The target was a YopX protein domain-containing protein from Bacteroidota.

Target sequence: MVRFTHLGTWGNPYSYRLEQNKSQITATYSKTDGLGGYQAGKRIEQGSKKMNLEKWNAVIEKMNSIDFWNIGTHDENIILDGEEWIFEALIDGRYHFITRNSPDHYDGKDFAELCDLVVHVYNE

Starting antibody Fv, numbered sequentially along each chain: VH: EVQLVESGGGLVQPGGSLRLSCAASEILFSRYGYRWVRQAPGKGLEWVSDILRSGLTFYADSVKGRFSISRDNSKNTMYLQMSDLRAEDTAVYYCARRPVFPPPTVNVWGQGTTVTVSS VL: DIQMTQSPASLSASVGDRVTISCQASQDIDVNVNWYQHKPGRAPKLLIFDSSKLATGVPSRFSGSGSGTHFTLTISSLQPEDIATYYCLQKFGTPLTFGGGTKVEIK

Predicted complex (target, then binder):
Amino acid sequence: MVRFTHLGTWGNPYSYRLEQNKSQITATYSKTDGLGGYQAGKRIEQGSKKMNLEKWNAVIEKMNSIDFWNIGTHDENIILDGEEWIFEALIDGRYHFITRNSPDHYDGKDFAELCDLVVHVYNE
Amino acid sequence: EVQLVESGGGLVQPGGSLRLSCAASEILFSRYGYRWVRQAPGKGLEWVSDILRSGLTFYADSVKGRFSISRDNSKNTMYLQMSDLRAEDTAVYYCARRPVFPPPTVNVWGQGTTVTVSS
Amino acid sequence: DIQMTQSPASLSASVGDRVTISCQASQDIDVNVNWYQHKPGRAPKLLIFDSSKLATGVPSRFSGSGSGTHFTLTISSLQPEDIATYYCLQKFGTPLTFGGGTKVEIK
């Protein structure tokens, strides 16, 4: 399982979840009406669908290429009115997560690309 | 109001090169991904290429290795570098903005630029 | 590649008529279909995503349905501004592929 969660200071929280069960991939989108960083609120949008295994493999390959499992969960970067980007993985009983504040502006390019890829393969 | 304007289309010989530009009027260009879609004469729509907010790129098999999508956030502009052009690349080329989180509503499009590959 | 077979290729209908357009995928793609409207001299416009979800700002007379291999776009009451060519797009696999289009005209 992998999940990207986005918490904007002034926008609604949302998440994309990809889950592998044998050869079948299920992708789930969820959005709530709360403010990011304060409360998630109530769910106001959701969707679920099957996803092509090739797309799942692309996400896993990106995780491996950036060394996801060894990247520190937090860094010291804080951007005023920034966005919190959270990526979690649970694969073969191994759990890890990464959180970054607006990583697409600074030193989080690899992490930002991983998160973008999950959004891309869902919304393609 | 966001506007996208394509440019760089024209007549080119087979095997030639051409660069298309897609200029955006939006200050927040760097927050979005962008797409090229084309329509050959008398044919339907064909997806060509995507570039994500992060700079990650994707291509249709028909153009892979010949076309290169790029972006310059300082100029609010996306590019499509086309090389080894063929007659089947003759089309109207549209650029479009991809939405950034949540589900896409791809309703921000340019009006198109025409590429003609002919001897 | 995943092929999308769209039917009919064209149709004519009167204002107020119910119009149904079909699209068939060459394999099971679940709900991974978008529908686009393309008017002469204009850019394409997204109408429906994920088979049945209405895009922002699209009139409620448009609806979509289907999963697996068979999909439909329905216009419940055809209006003069709905003269266009309509395309389905599969987004399950790469490359993305459109159907051949359905040209809708008013009698």

All structures and outcomes here came from computed predictions rather than measurements.

In trial 1, the variant with heavy-chain F58V and light-chain D30E was predicted to be a much weaker binder than the starting design, which remained the working design. In CDR-H2, F58 had rested against target L117 and H120, while D30 in CDR-L1 had hydrogen-bonded to the backbone of target K50. The variant could not be placed reliably, so its contacts were unknown. Losing the ring or lengthening the acidic side chain could each have spoiled the fit.

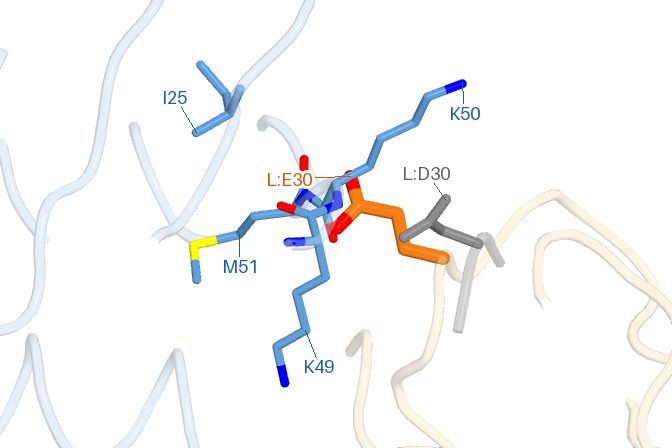
Light-chain D30E, laid onto the earlier pose near target K49, K50 and M51, with the old side chain gray, the new one orange and target residues blue. These views use one predicted model apiece and draw its polar contacts as dashes; some don't hold up in repeat predictions, and the text doesn't count them.

In trial 2, heavy-chain R53P and S54A gave a variant predicted to associate more readily than the working design, and both mutations were kept. In CDR-H2, proline gave up arginine's salt bridges to target E83 and D104 and its contact with W85, but stayed against D116. Alanine lost serine's side-chain hydrogen bond to target D116, kept the backbone one, and lay against A112 and E113. Proline may have stiffened the loop enough to outweigh the lost polar contacts, though neither mutation was tested alone.

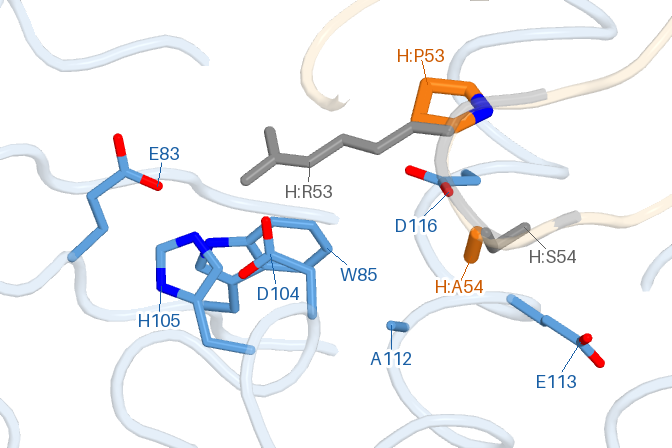
Heavy-chain R53P and S54A near target E83, D104, A112, E113 and D116.

In trial 3, light-chain D30Q and F92S greatly loosened the predicted grip on the target and were dropped. D30 had bonded to the backbone of target K50, and F92 in CDR-L3 had covered target M51 and N52. No dependable pose emerged, leaving the loss of charge beside a lysine and the loss of aromatic surface as possible causes.

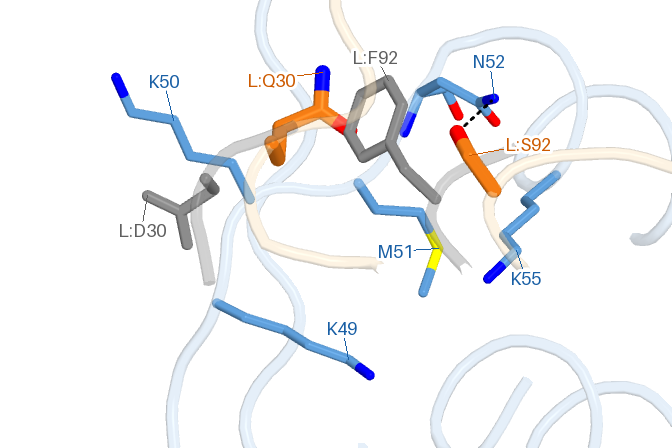
Light-chain D30Q and F92S with target K49, K50, M51, N52 and K55.

In trial 4, heavy-chain R98L and T105Q improved predicted binding and joined the working design. In CDR-H3, R98 had hydrogen-bonded to target H120, which leucine only grazed, while Q105 brushed target N123 where threonine had made no lasting contact. Heavy-chain P103 settled against target Y29, and light-chain K91 gained a hydrogen bond to the backbone of target N123. Since the new side chains touched so little, the benefit may have been indirect.

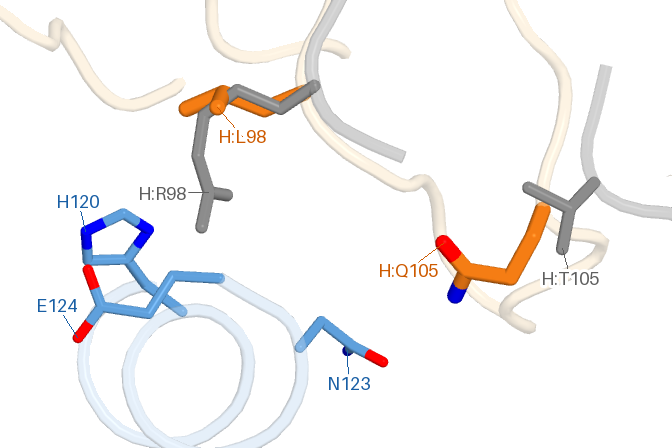
Heavy-chain R98L and T105Q beside target H120, N123 and E124.

In trial 5, heavy-chain L52F and L98F seemed to diminish predicted affinity sharply and were rejected. Both rings met target H120, but F52 in CDR-H2 left D116 for L117 and V121. Heavy-chain P53 also lost target D116, and heavy-chain D50 lost target H120. The added bulk probably displaced the binder along this helix, at a cost that new salt bridges elsewhere did not repay.

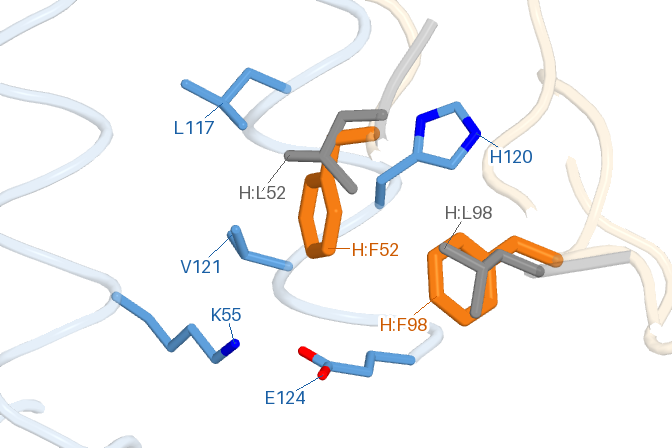
Heavy-chain L52F and L98F near target L117, H120 and V121, with the old binder laid onto the new pose.

In trial 6, the light-chain V31I and G93S variant was predicted to bind much like the working design and was not adopted. Isoleucine in CDR-L1 leaned on target K49 as valine had. Serine in CDR-L3 replaced glycine's faint contacts with a hydrogen bond to target E54, while light-chain F92 lost its backbone bond to target K55, perhaps an even exchange.

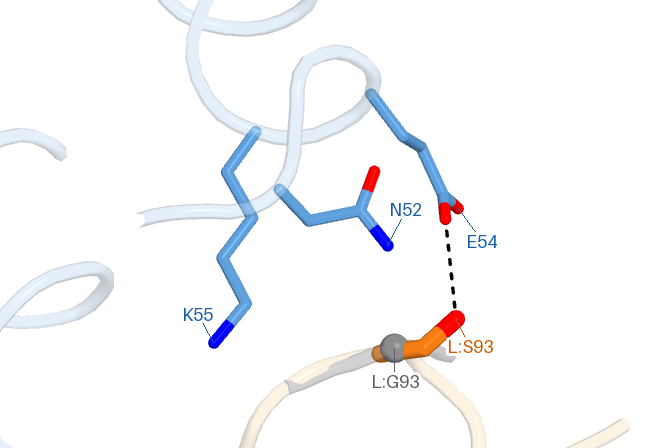
Light-chain G93S beside target N52, E54 and K55.

In trial 7, the heavy-chain L52S and P53N variant was expected to associate less readily and was set aside. Serine still met target H120 but lacked leucine's contact with D116. Although asparagine stayed against target D116, heavy-chain A54 lost its backbone hydrogen bond there. A smaller side chain and a freer backbone may have left CDR-H2 less well seated.

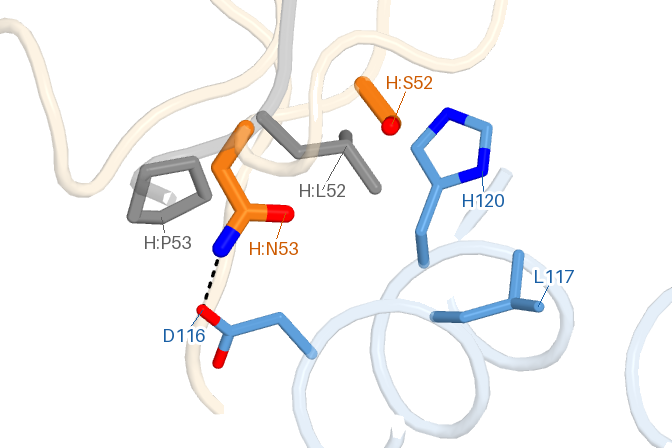
Heavy-chain L52S and P53N with target D116, L117 and H120.

In trial 8, heavy-chain D50P and L98I loosened the modelled grip and were discarded. Proline in CDR-H2 kept the contact with target H120 and removed a negative charge near target E124, which I98 now touched. However, heavy-chain P103 left target Y29, and light-chain N32 lost its hydrogen bond to target K49. A wider disturbance apparently outweighed any relief of repulsion.

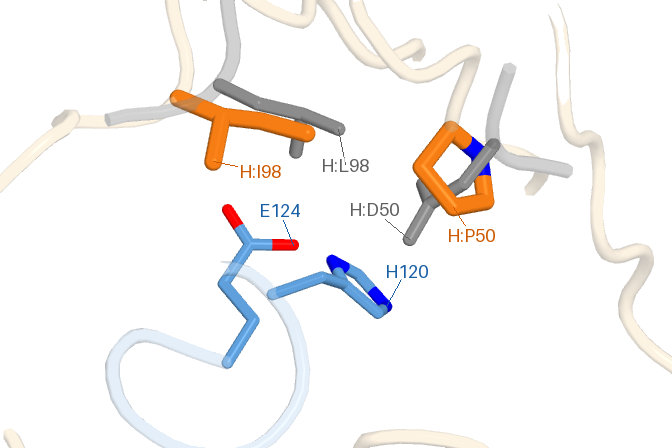
Heavy-chain D50P and L98I near target H120 and E124.

In trial 9, light-chain F92Y and L96I had essentially no effect on predicted binding, and the working design stood. Tyrosine preserved the contacts with target M51, N52 and K55 and added K50, suggesting that either ring suited this surface. I96, also in CDR-L3, skimmed target E124 just as leucine had.

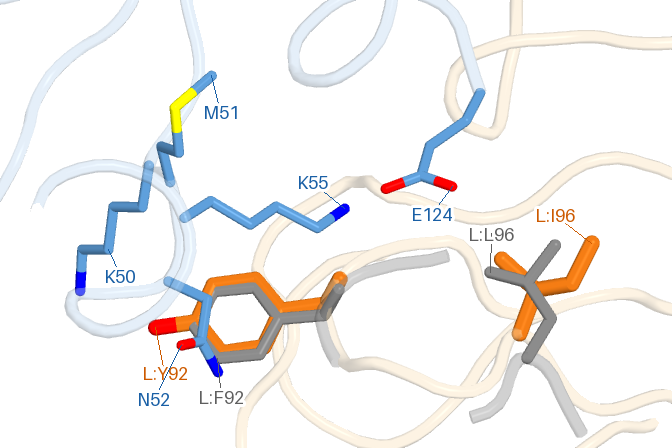
Light-chain F92Y and L96I with target K50, M51, N52, K55 and E124.

In trial 10, heavy-chain D50T and light-chain L96F appeared to reduce computed affinity and were not kept. Phenylalanine made fuller contact with target E124, but threonine lost aspartate's contact with target H120. Heavy-chain L52 and P53 both came away from target D116, so a shift of CDR-H2 may have been responsible.

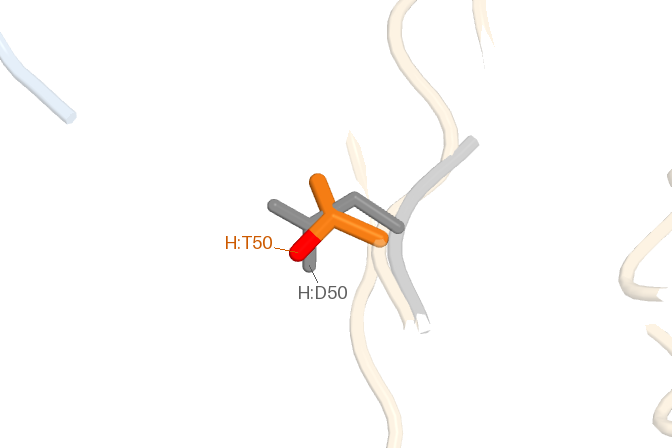
Heavy-chain D50T, with the old binder laid onto the new pose and no target residue near enough to draw.

In trial 11, the heavy-chain P53G and A54V variant was a weaker predicted binder and was dropped. Glycine lost proline's contact with target D116. Valine lay against target E113 and L117 without alanine's backbone bond to D116. Extra flexibility next to a branched side chain plausibly changed the shape of this turn.

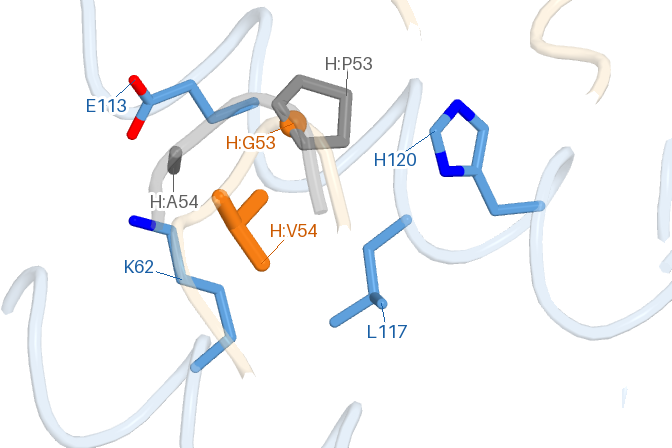
Heavy-chain P53G and A54V near target E113, L117 and H120, with the old binder laid onto the new pose.

In trial 12, the variant with heavy-chain S30R and light-chain F92L was predicted to associate less readily and was rejected. Where serine in CDR-H1 had made no stable contact, arginine formed a salt bridge with target D104 and a hydrogen bond with H105. Leucine retained target N52 and K55 but lost M51. The missing ring may have cost more than the added polar contacts supplied.

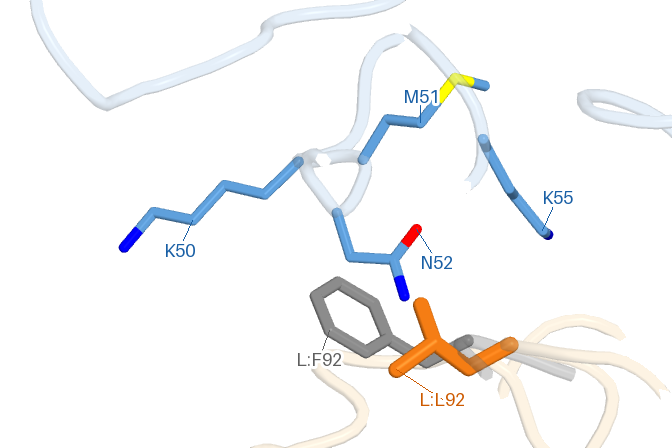
Light-chain F92L beside target K50, M51, N52 and K55.

In trial 13, heavy-chain L56G and light-chain F92L loosened the computed grip severely and were discarded. Glycine removed a CDR-H2 side chain that had covered target E113 and L117, and heavy-chain L52 and A54 lost their hold on target D116. The backbone bond from light-chain position 92 moved from target K55 to N52. The steeper fall than in trial 12 pointed toward L56G, although S30R could have cushioned that earlier variant.

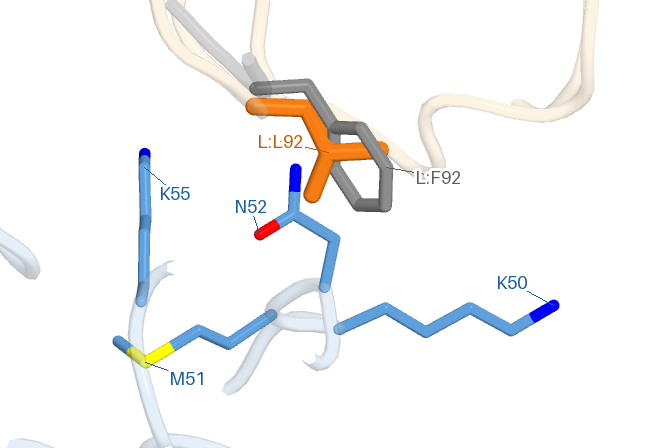
Light-chain F92L with target K50, M51, N52 and K55.

In trial 14, heavy-chain D50T and P53N greatly weakened predicted binding and were not retained. Threonine kept only a glancing contact with target H120, asparagine stayed against target D116, and heavy-chain F58 lost target L117. Each mutation had already appeared in an unfavorable pair, but these modest contact changes did not explain the size of the loss.

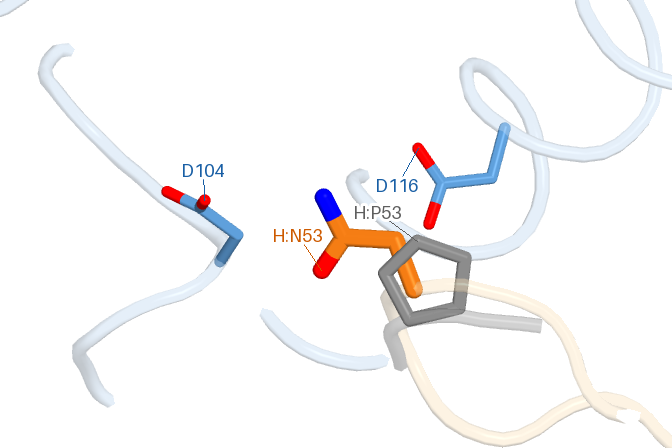
Heavy-chain P53N near target D104 and D116.

In trial 15, heavy-chain R31W and F101Y seemed to leave predicted affinity intact, and the working design was unchanged. Tryptophan in CDR-H1 reduced a salt bridge with target E83 to a light touch. In CDR-H3, tyrosine kept target Y14, exchanged F4 and V119 for Y16, Y29 and K31, and hydrogen-bonded to E45. This aromatic patch apparently accepted a ring in more than one placement.

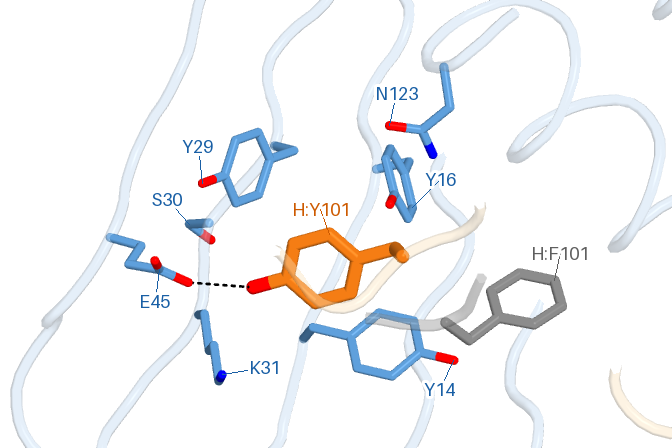
Heavy-chain F101Y among target Y14, Y16, Y29, K31 and E45.

In trial 16, the variant with heavy-chain A54K and light-chain K91Y was modelled as a far weaker binder and was dropped. K54 kept alanine's contacts and also reached target D104. In CDR-L3, Y91 replaced a like-charge approach to target K49 with a hydrogen bond but lost the bond to target N123. Heavy-chain P103 left target Y29, and light-chain V31 left target K49. The bulkier side chains may have strained the fit, though the contacts gave no clear reason for so large a drop.

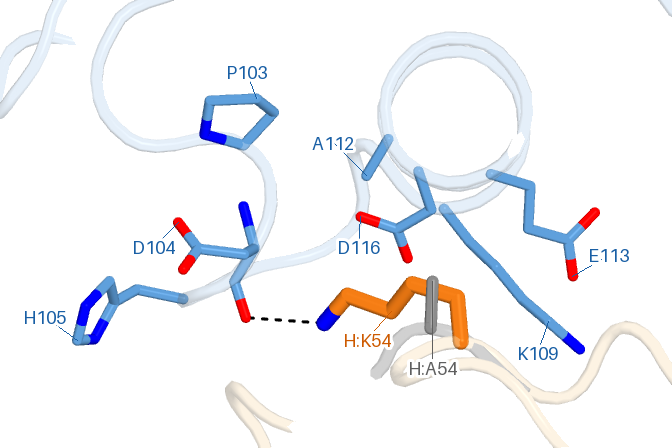
Heavy-chain A54K near target D104, K109, A112, E113 and D116.

In trial 17, the heavy-chain S30T and R31Y variant was expected to associate about as readily as the working design and was not adopted. Threonine, like serine, found no lasting partner, and tyrosine only brushed target E83, D104 and H105. As in trial 15, the salt bridge to target E83 appeared dispensable.

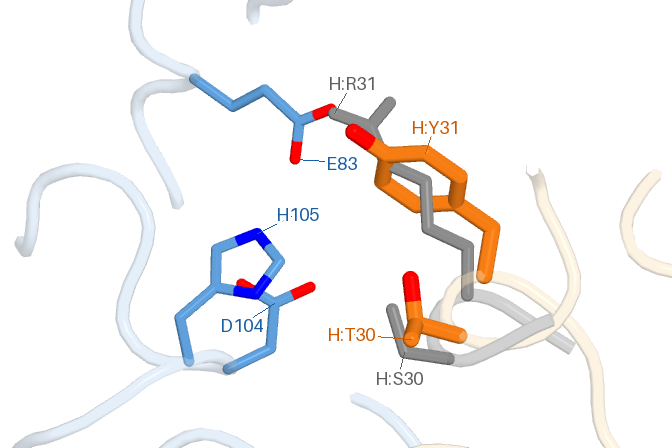
Heavy-chain S30T and R31Y near target E83, D104 and H105.

The best design overall came from trial 4 and carried heavy-chain R53P, S54A, R98L and T105Q. It was predicted to bind far better than the starting design, and its interface was modelled with confidence.

Final design: VH: EVQLVESGGGLVQPGGSLRLSCAASEILFSRYGYRWVRQAPGKGLEWVSDILPAGLTFYADSVKGRFSISRDNSKNTMYLQMSDLRAEDTAVYYCARLPVFPPPQVNVWGQGTTVTVSS VL: DIQMTQSPASLSASVGDRVTISCQASQDIDVNVNWYQHKPGRAPKLLIFDSSKLATGVPSRFSGSGSGTHFTLTISSLQPEDIATYYCLQKFGTPLTFGGGTKVEIK

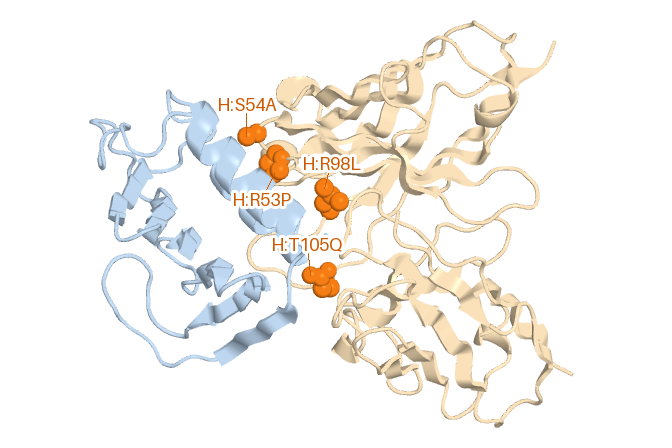
The whole final complex, with the target pale blue, the binder pale orange and the side chains that differ from the start as orange spheres.

The predictions favored a binder that fitted compact, mostly nonpolar side chains against the target helix from A112 to H120. On the heavy chain, that meant leucines at 52 and 56, a ring at 58, and proline at 53 beside a small residue at 54 whose backbone bonded to target D116. Heavy-chain L98 and Q105 were favored as a pair, and every variant replacing heavy-chain D50 fared worse, despite its nearness to target E124.

The models also favored an aromatic residue at heavy-chain 101, which with the adjoining prolines covered target Y14 and Y29, and phenylalanine or tyrosine at light-chain 92 over target M51 and N52. Light-chain D28, D30, N32 and D50 supplied acidic and polar partners for target K49 and K50, while heavy-chain 30 and 31 tolerated some change.

Because mutations came in pairs, individual preferences remained inferences. The predictions argued against crowding target H120 with extra rings, trimming the hydrophobic CDR-H2 side chains, replacing heavy-chain P53, enlarging heavy-chain A54 or removing the ring at light-chain 92. Added salt bridges and hydrogen bonds did not reliably compensate for a disturbed fit.